Side-chain replacements in a minibinder for 2-dehydro-3-deoxy-D-gluconate 5-dehydrogenase

The target is bacterial 2-dehydro-3-deoxy-D-gluconate 5-dehydrogenase. The site combines helices and strands into a largely hydrophobic surface bordered by acidic side chains, and the 84-residue binder addresses it mainly with two helices. All structures and outcomes here are computed predictions, not measurements.

Target sequence: MALWIFLVNNAGICKLNKVLDFDRKDWDPMIDINLTAAFELSYEAAKFMIPQKSGKIVNICSLFSYLGGQWSPAYSATKHALAGFTKAYCDELGQYNIQVNGIAPGYYATEITTETRKNPETNQRVLDHIPANRWGETQDLMGAMVYLASRASNYVNGHLLVVDGGYLVR

Starting binder: GKKKKKKKGKFESENGSTMDVNIEIEVDEDSEYEDIVEEAQDIMLNFLKNLFKAKTKSGKKPKRFLELYKLSFSNLFGFKVEIS

Computed backbone of the complex, before any changes:
């Protein structure tokens, strides 16, 4: 029997808008996709993890689990909520040998960040804040995911592992 | 250069429903993390198998959950996940 049953909750969208323009059409989809979906998947996973006394849940959080930002109230709220959700299920499911943690990625070179990376001014503004002086790439996150899914992290619970090239310390 | 790492799974539930999964990702040739990528693929397949079996006991495919899980790995981690 596999000793690790693993769930990653990473479905997410980010919509930005000024405060007076940020309406329910921006808000509701982010609550559903970024937060409610993680709850729904975790609930289904818990149904088989609890009887087996074995499981790993990894929520993809964000720098905005720690920070806020202009024009991002729904995104920031959902990512803070995922941090709280991670702690809540750590506290409840730990007795069943289930670990619930999160990854907080920094700024990564993805399709979503393409326009920011192509604009010299915004690209440099991001890089100036990152001690590693580069955007993150997919391989930078893979080890964190596998670590949190493996037996190597059996005593890590309720934690957000920040993978940001040092962004949060500057 | 880059190469593709592919992993496939074929699963059948108690009610006779089936699910085929293909998971692939491009990695740099000679990458030090190829073993980590393969382990991630195995973890994904095992979870999808368990979710499929758990949900099909109720007689329906778990469309929303499969799509959400597929998105969870494609948007940030770069896996291409095909489920049929």
């Amino acid at each position: 029997m596999a000793l690790w049953i693993f769930l990653v909750n990473n479905a997410g969208i980010c919509k930005l808008n000024k405060v007076l323009d940020f309406d329910r059409k921006d808000w509701d989809p982010m609550i559903d996709i970024n937060l409610t979906a993680a709850f729904e998947l975790s609930y289904e996973a818990a149904k088989f993890m609890i009887p087996q006394k074995s499981g790993k849940i990894v929520n993809i959080c964000s720098l905005f689990s720690y920070l806020g930002g202009q024009w991002s109230p729904a995104y920031s709220a959902t990512k803070h909520a995922l941090a709280g959700f991670t702690k809540a299920y750590c506290d409840e499911l730990g007795q069943y040998n289930i670990q619930v943690n999160g990854i907080a990625p920094g700024y990564y070179a993805t399709e979503i960040t393409t326009e920011t990376r192509k604009n010299p001014e915004t690209n440099q503004r991001v890089l100036d804040h990152i001690p590693a002086n580069r955007w993150g790439e997919t391989q930078d996150l893979m080890g964190a995911m596998v670590y949190l899914a493996s037996r190597a992290s059996n005593y890590v619970n309720g934690h957000l592992l920040v993978v940001d090239g040092g962004y949060l310390v500057r | 250069g880059k190469k593709k790492k592919k992993k496939k799974g074929k699963f059948e539930s108690e009610n006779g429903s089936t699910m085929d999964v293909n998971i692939e990702i491009e990695v740099d040739e000679d990458s030090e993390y190829e073993d980590i990528v393969e382990e991630a693929q195995d973890i994904m397949l095992n979870f999808l198998k368990n979710l499929f079996k758990a949900k099909t006991k109720s007689g329906k495919k778990p469309k929303r959950f499969l799509e959400l899980y597929k998105l969870s790995f494609s948007n940030l981690f770069g896996f291409k996940v095909e489920i049929s």

Each step makes replacements in the incumbent, the best binder so far, and is judged against it.

Step 1 is A40R+F79W, and the predicted hold on the target is looser. In the incumbent, binder A40 grazes target M142, M145 and V146, while binder F79 rests on M142. The variant cannot be placed reliably, so its contacts are unknown. Both replacements add bulk near one nonpolar patch, and arginine adds a charge that may suit it poorly.

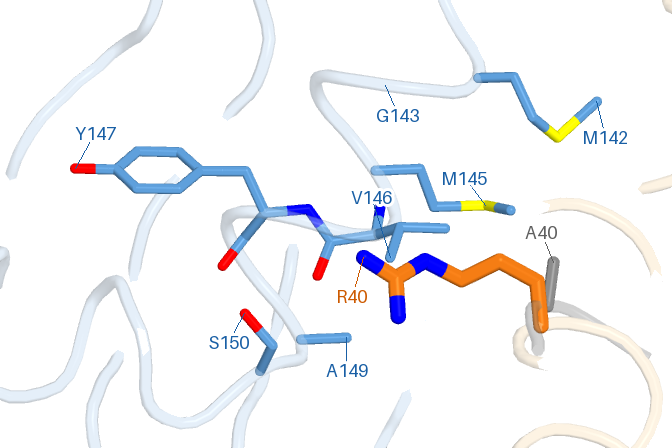
A40R laid onto the earlier pose near target M142, M145 and V146, with the old side chain gray, the new one orange and target residues blue. Each close-up shows one of several predicted models, with close polar atoms joined by dashes; the description keeps to bonds found in a majority of the models.

In step 2, L51F+K55R, predicted recognition of the target is poorer. Binder L51 lightly touches target E44 and F48, and binder K55 forms a salt bridge with E44. Arginine keeps the charge, so crowding by the larger pair is a possibility, but no dependable pose is available to check it.

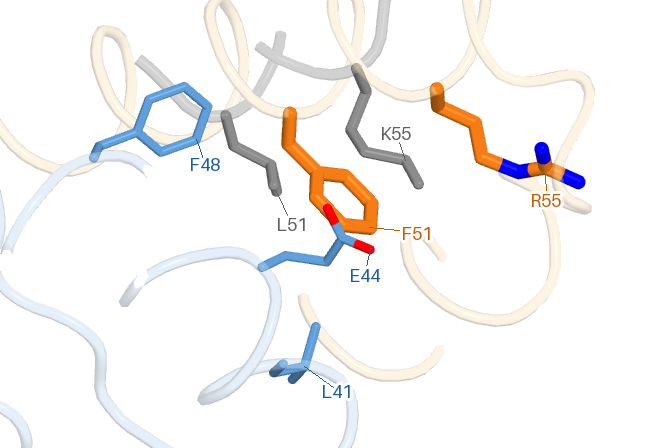
L51F and K55R with target L41, E44 and F48.

Step 3, N50D+R64F+F65M+F73I, gives a worse modelled interface. The replacements remove the binder charge that pairs with target D32 and E40, take aromatic rings away from target L41 and from V8 and M145, and put an acid where binder N50 meets target F48. Any of these could contribute, and the variant's placement is uncertain.

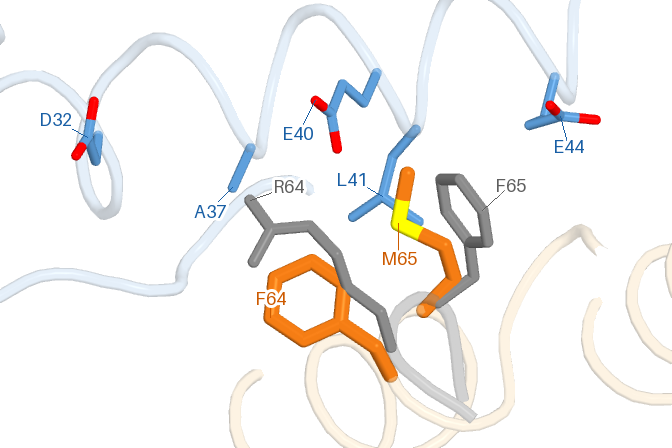
F65M and R64F with target D32, E40, L41 and E44.

After F65K+S72A in step 4, predicted binding is reduced. Binder F65 lies across target E40, L41 and E44, and binder S72 hydrogen-bonds to the backbone of target V8 and N10. Lysine might complement the acids but offers leucine no broad face, and alanine has no hydroxyl. The model does not settle on a binding mode.

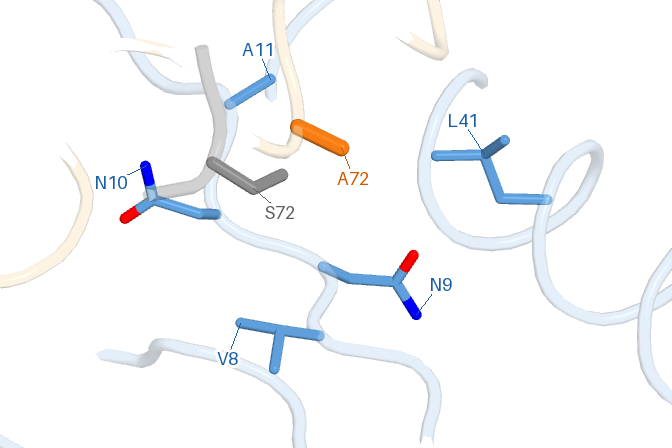
S72A with target V8, N9 and N10.

With Y33W+V37D introduced in step 5, computed affinity falls sharply. Binder Y33 sits against target Q139, and binder V37 against target M142. No trustworthy pose emerges, but pressing a carboxylate against methionine would be costly, which makes V37D the likelier cause.

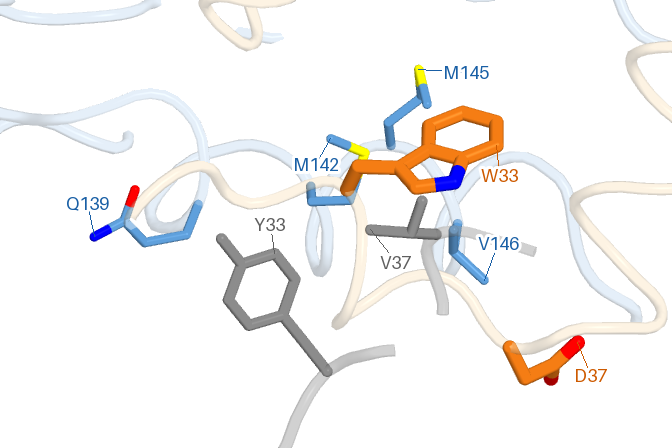
V37D and Y33W laid onto the earlier pose near target Q139 and M142.

Step 6, R64Q+F65H, yields a binder predicted to be weaker. Glutamine cannot reproduce the salt bridges to target D32 and E40, and histidine offers target L41 a smaller, more polar ring. These are inferences from the incumbent, since the variant's position is unresolved.

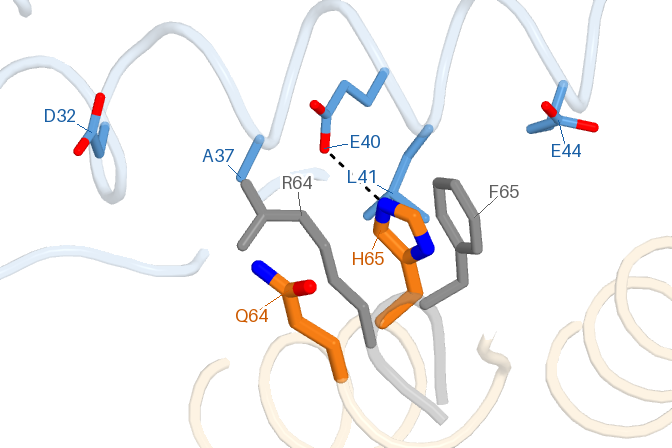
F65H and R64Q with target D32, E40, L41 and E44.

Step 7 is Q41M+F47A+K53L+F65Y, and the predicted hold is firmer. Binder Y65 keeps a ring against target E40 and L41, reaches A37 and adds a hydrogen bond to E40, so tyrosine seems suited to this mixed surface. F47A gives up packing against target I5, F6, L7 and A45, leaving only a light touch on I5, while binder positions 41 and 53 make no lasting contact before or after.

Elsewhere, binder Y69 gains a hydrogen bond to the backbone of target L7, and binder K61 takes over the salt bridge to target E44 from K55. Removing the large ring at binder position 47 may let the helices reseat, though no replacement is isolated. All four carry forward.

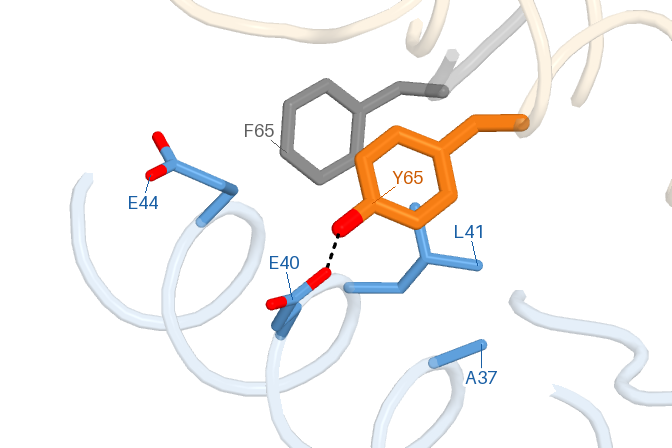
F65Y with target A37, E40, L41 and E44.

In step 8, E39W+L68R+Y69I, predicted recognition is far poorer. Binder Y69 hydrogen-bonds to the backbone of target I5 and L7 and leans on F6 and L41, and isoleucine has no hydroxyl for such bonds. The other replacements bring bulk toward target V146 and charge toward target I33 and A37. Without a reliable pose, their effects cannot be separated.

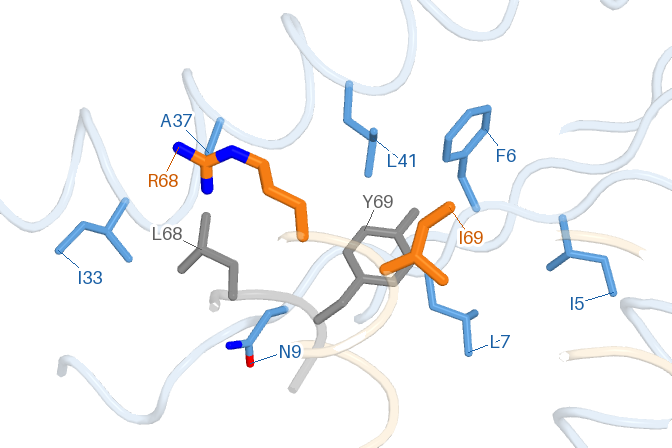
Y69I and L68R with target I5, F6, L7, I33, A37 and L41.

Step 9, A54L+K55F+S72L, gives a better modelled interface. Binder position 54 trades contact with target W4 for E44 and A45 while keeping F48. Binder position 55, which had no steady partner, now covers target L41 and E44, and position 72 shifts from target N9 to I60. Binder K60 replaces K61 in pairing with target E44. Added nonpolar coverage plausibly explains the gain, and this variant becomes the incumbent.

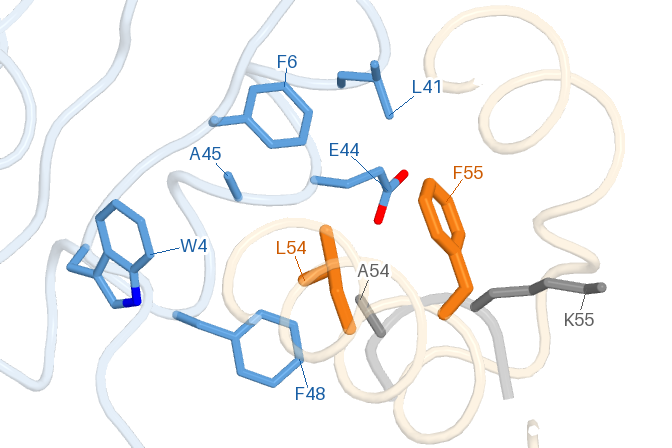
A54L and K55F with target W4, L41, E44, A45 and F48.

After N46W+L68V+Y69I in step 10, predicted binding is greatly reduced. Binder W46 gains contact with target L3 and I5, and V68 with target N9, but I69 loses the light contacts that tyrosine makes with target F6, L7 and L41. Such modest changes do not explain the size of the drop. Y69I now appears in two large losses, although both also alter binder L68.

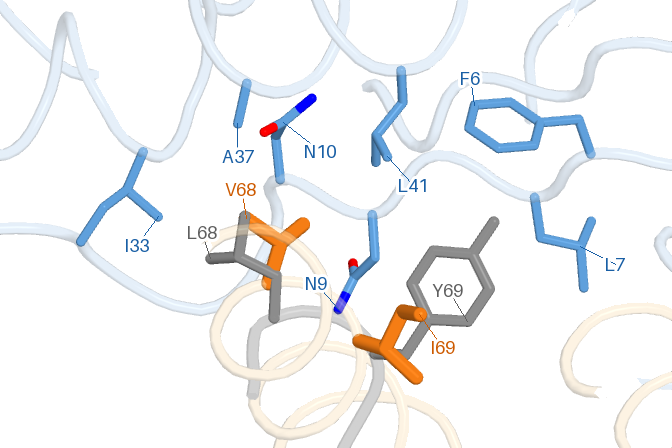
L68V and Y69I with target F6, L7, N9 and L41.

With I43V+K57A introduced in step 11, computed affinity rises. Binder V43 keeps target M145, V146 and A149 and adds F6, while binder I36 regains target V146. Binder position 57 loses its contact with target F48. The smaller valine may let the helix sit closer, though K57A could also contribute. Both are retained.

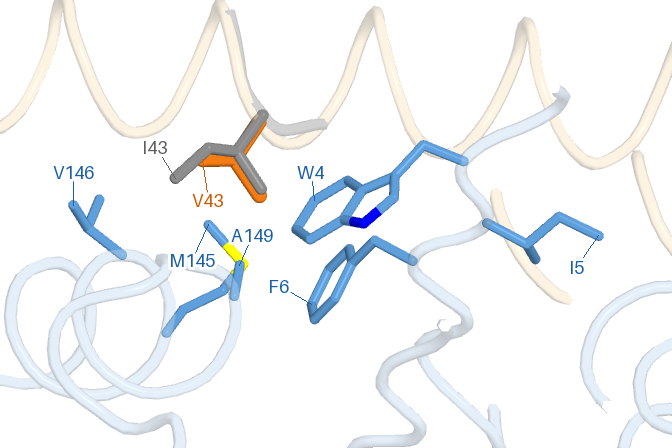
I43V with target F6, M145, V146 and A149.

Step 12, A40Y+L72I, yields a binder predicted to be weaker. Binder Y40 extends from target M142 to M145 and V146, but its neighbor V43 loses those same two residues, suggesting that the ring displaces existing packing. Binder I72 keeps target V8 and exchanges N10 and I60 for L7 and N9. Either change could be responsible.

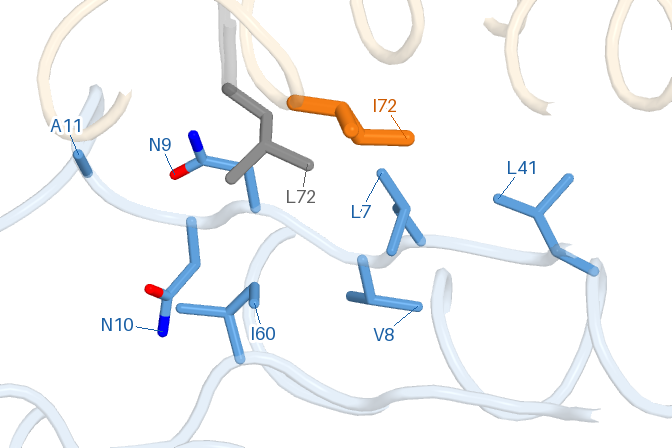
L72I with target L7, V8, N9, N10 and I60.

Step 13 is I25M+L76P+F77L, and the predicted hold is much looser. Binder P76 still meets target I60, P105 and L141, but proline may distort the helix. Binder L77 keeps target M145 and gains N10, while losing L141, M142 and a backbone hydrogen bond to T138. Binder M25 gains packing against target T138 and M142, yet binder V37 and V43 both lose nonpolar contacts.

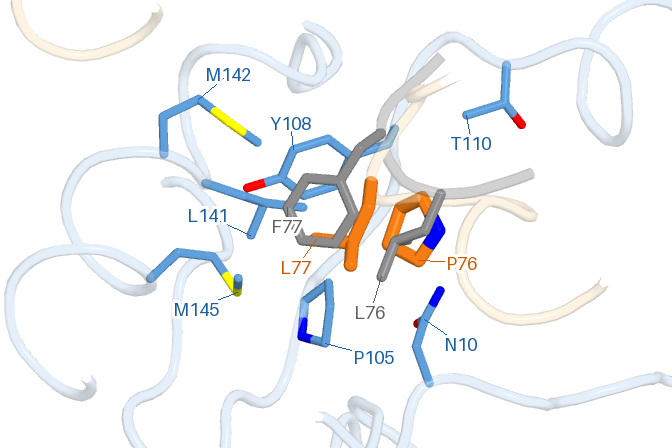
F77L and L76P with target N10, P105, L141, M142 and M145.

In step 14, Y33M+F55V, predicted recognition is about equal to the incumbent's. Binder M33 takes over the contact with target Q139. Binder V55 only brushes target L41 and lets go of E44, but binder L51 now meets L41 and binder S58 hydrogen-bonds to E44, which may compensate. Neither ring appears essential, and the incumbent stays.

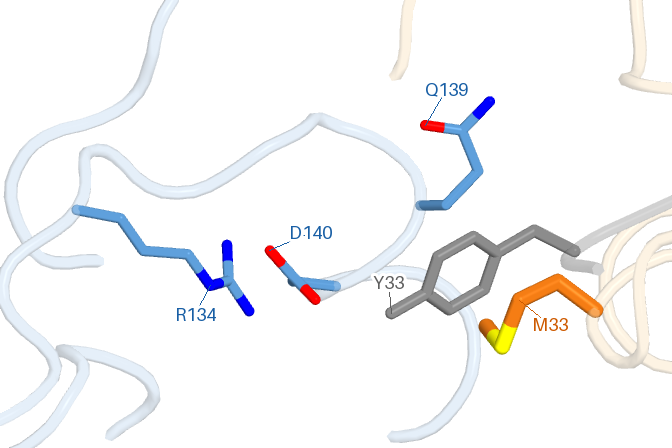
Y33M with target R134, Q139 and D140.

Step 15, E39D+L72A, gives a modelled interface of about the same quality, and it is not adopted. Binder D39 still reaches target V146. Binder A72 loses target V8 and I60 but keeps N10 and forms a backbone hydrogen bond to it. A large side chain therefore seems optional at binder position 72, which cautions against crediting S72L for step 9.

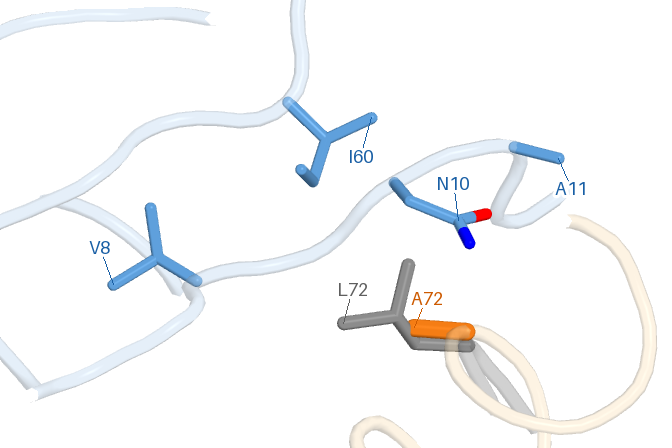
L72A with target V8, N10 and I60.

After R64K+L76M in step 16, predicted binding is essentially unchanged. Binder K64 preserves both salt bridges to target D32 and E40, and M76 preserves the packing against target I60, P105 and L141. Each keeps the chemistry of the residue it replaces, and the incumbent stands.

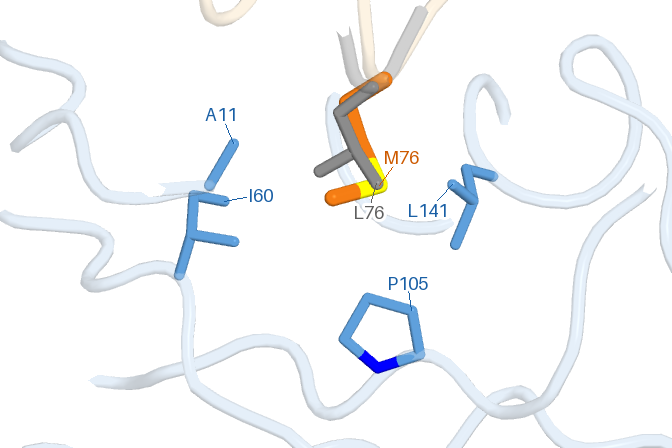
L76M with target I60, P105 and L141.

With M44Y+A47V+R64K+L76S introduced in step 17, computed affinity falls steeply. Binder S76 only skims target I60, T138 and L141, and a small polar group is probably a poor cover for this largely nonpolar spot. Binder Y44 loses a light contact with target M145, and V47 shifts from target F6 to I5. Binder K64 loses both salt bridges, which it kept in step 16, so the accompanying replacements probably disturb the fit.

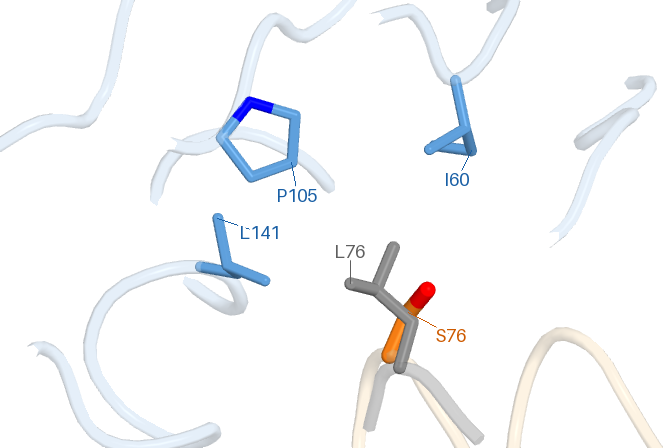
L76S with target I60, P105 and L141.

Step 18, L54W+L71K, yields a binder predicted to be tighter. Binder W54 keeps target A45 and F48, gives up E44 and reaches I5 and M49, spreading its indole over a wider nonpolar patch. Binder S58 gains hydrogen bonds to target E44 and K47, although binder L76 loses target I60 and P105. Binder position 71 has no steady contact in either form, so tryptophan is the likelier contributor. Both replacements are kept.

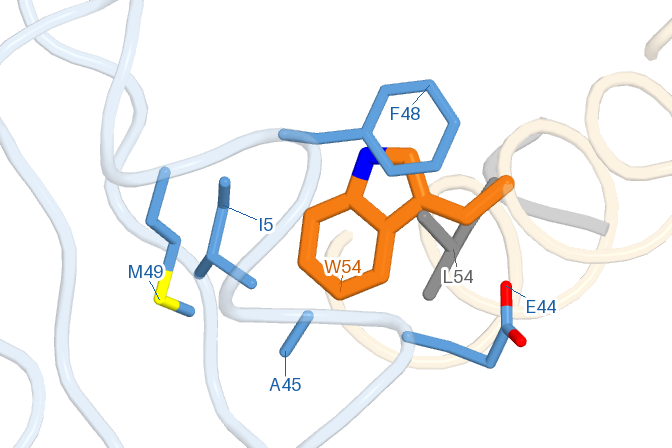
L54W with target I5, E44, A45, F48 and M49.

The step 18 variant is the best overall, with a confidently modelled interface and predicted binding far better than the start's. It carries Q41M+I43V+F47A+K53L+A54W+K55F+K57A+F65Y+L71K+S72L.

Final binder: GKKKKKKKGKFESENGSTMDVNIEIEVDEDSEYEDIVEEAMDVMLNALKNLFLWFTASGKKPKRYLELYKKLFSNLFGFKVEIS

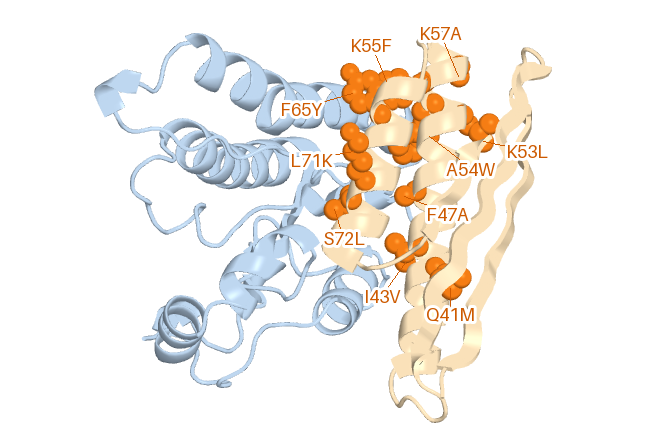
The final complex, with the target pale blue, the binder pale orange and side chains that differ from the start shown as orange spheres.

The predictions favor nonpolar coverage sized to each part of this target. Along target F6, M142, M145 and V146, they favor compact side chains on the binder's first helix: I36, V37, A40, V43 and A47. The patch around target A45, F48 and M49 accommodates tryptophan at binder position 54. Near target L141, they favor leucine or methionine at binder position 76, with phenylalanine at 77.

At the acidic edge, they favor arginine or lysine at binder position 64 for target D32 and E40, and tyrosine at 65 to cover target L41 while hydrogen-bonding to E40. Binder S58 and K60 supply polar partners for target E44, and binder Y69 is worth keeping for its hydrogen bond to the target's strand backbone. Binder positions 33, 39, 55 and 72 tolerate some variation.

The predictions disfavor variants with an acid at binder position 37, a large residue at 40, no positive charge at 64, isoleucine at 69, or proline or serine at 76. Each of these comes with other replacements, so the individual preferences remain inferences.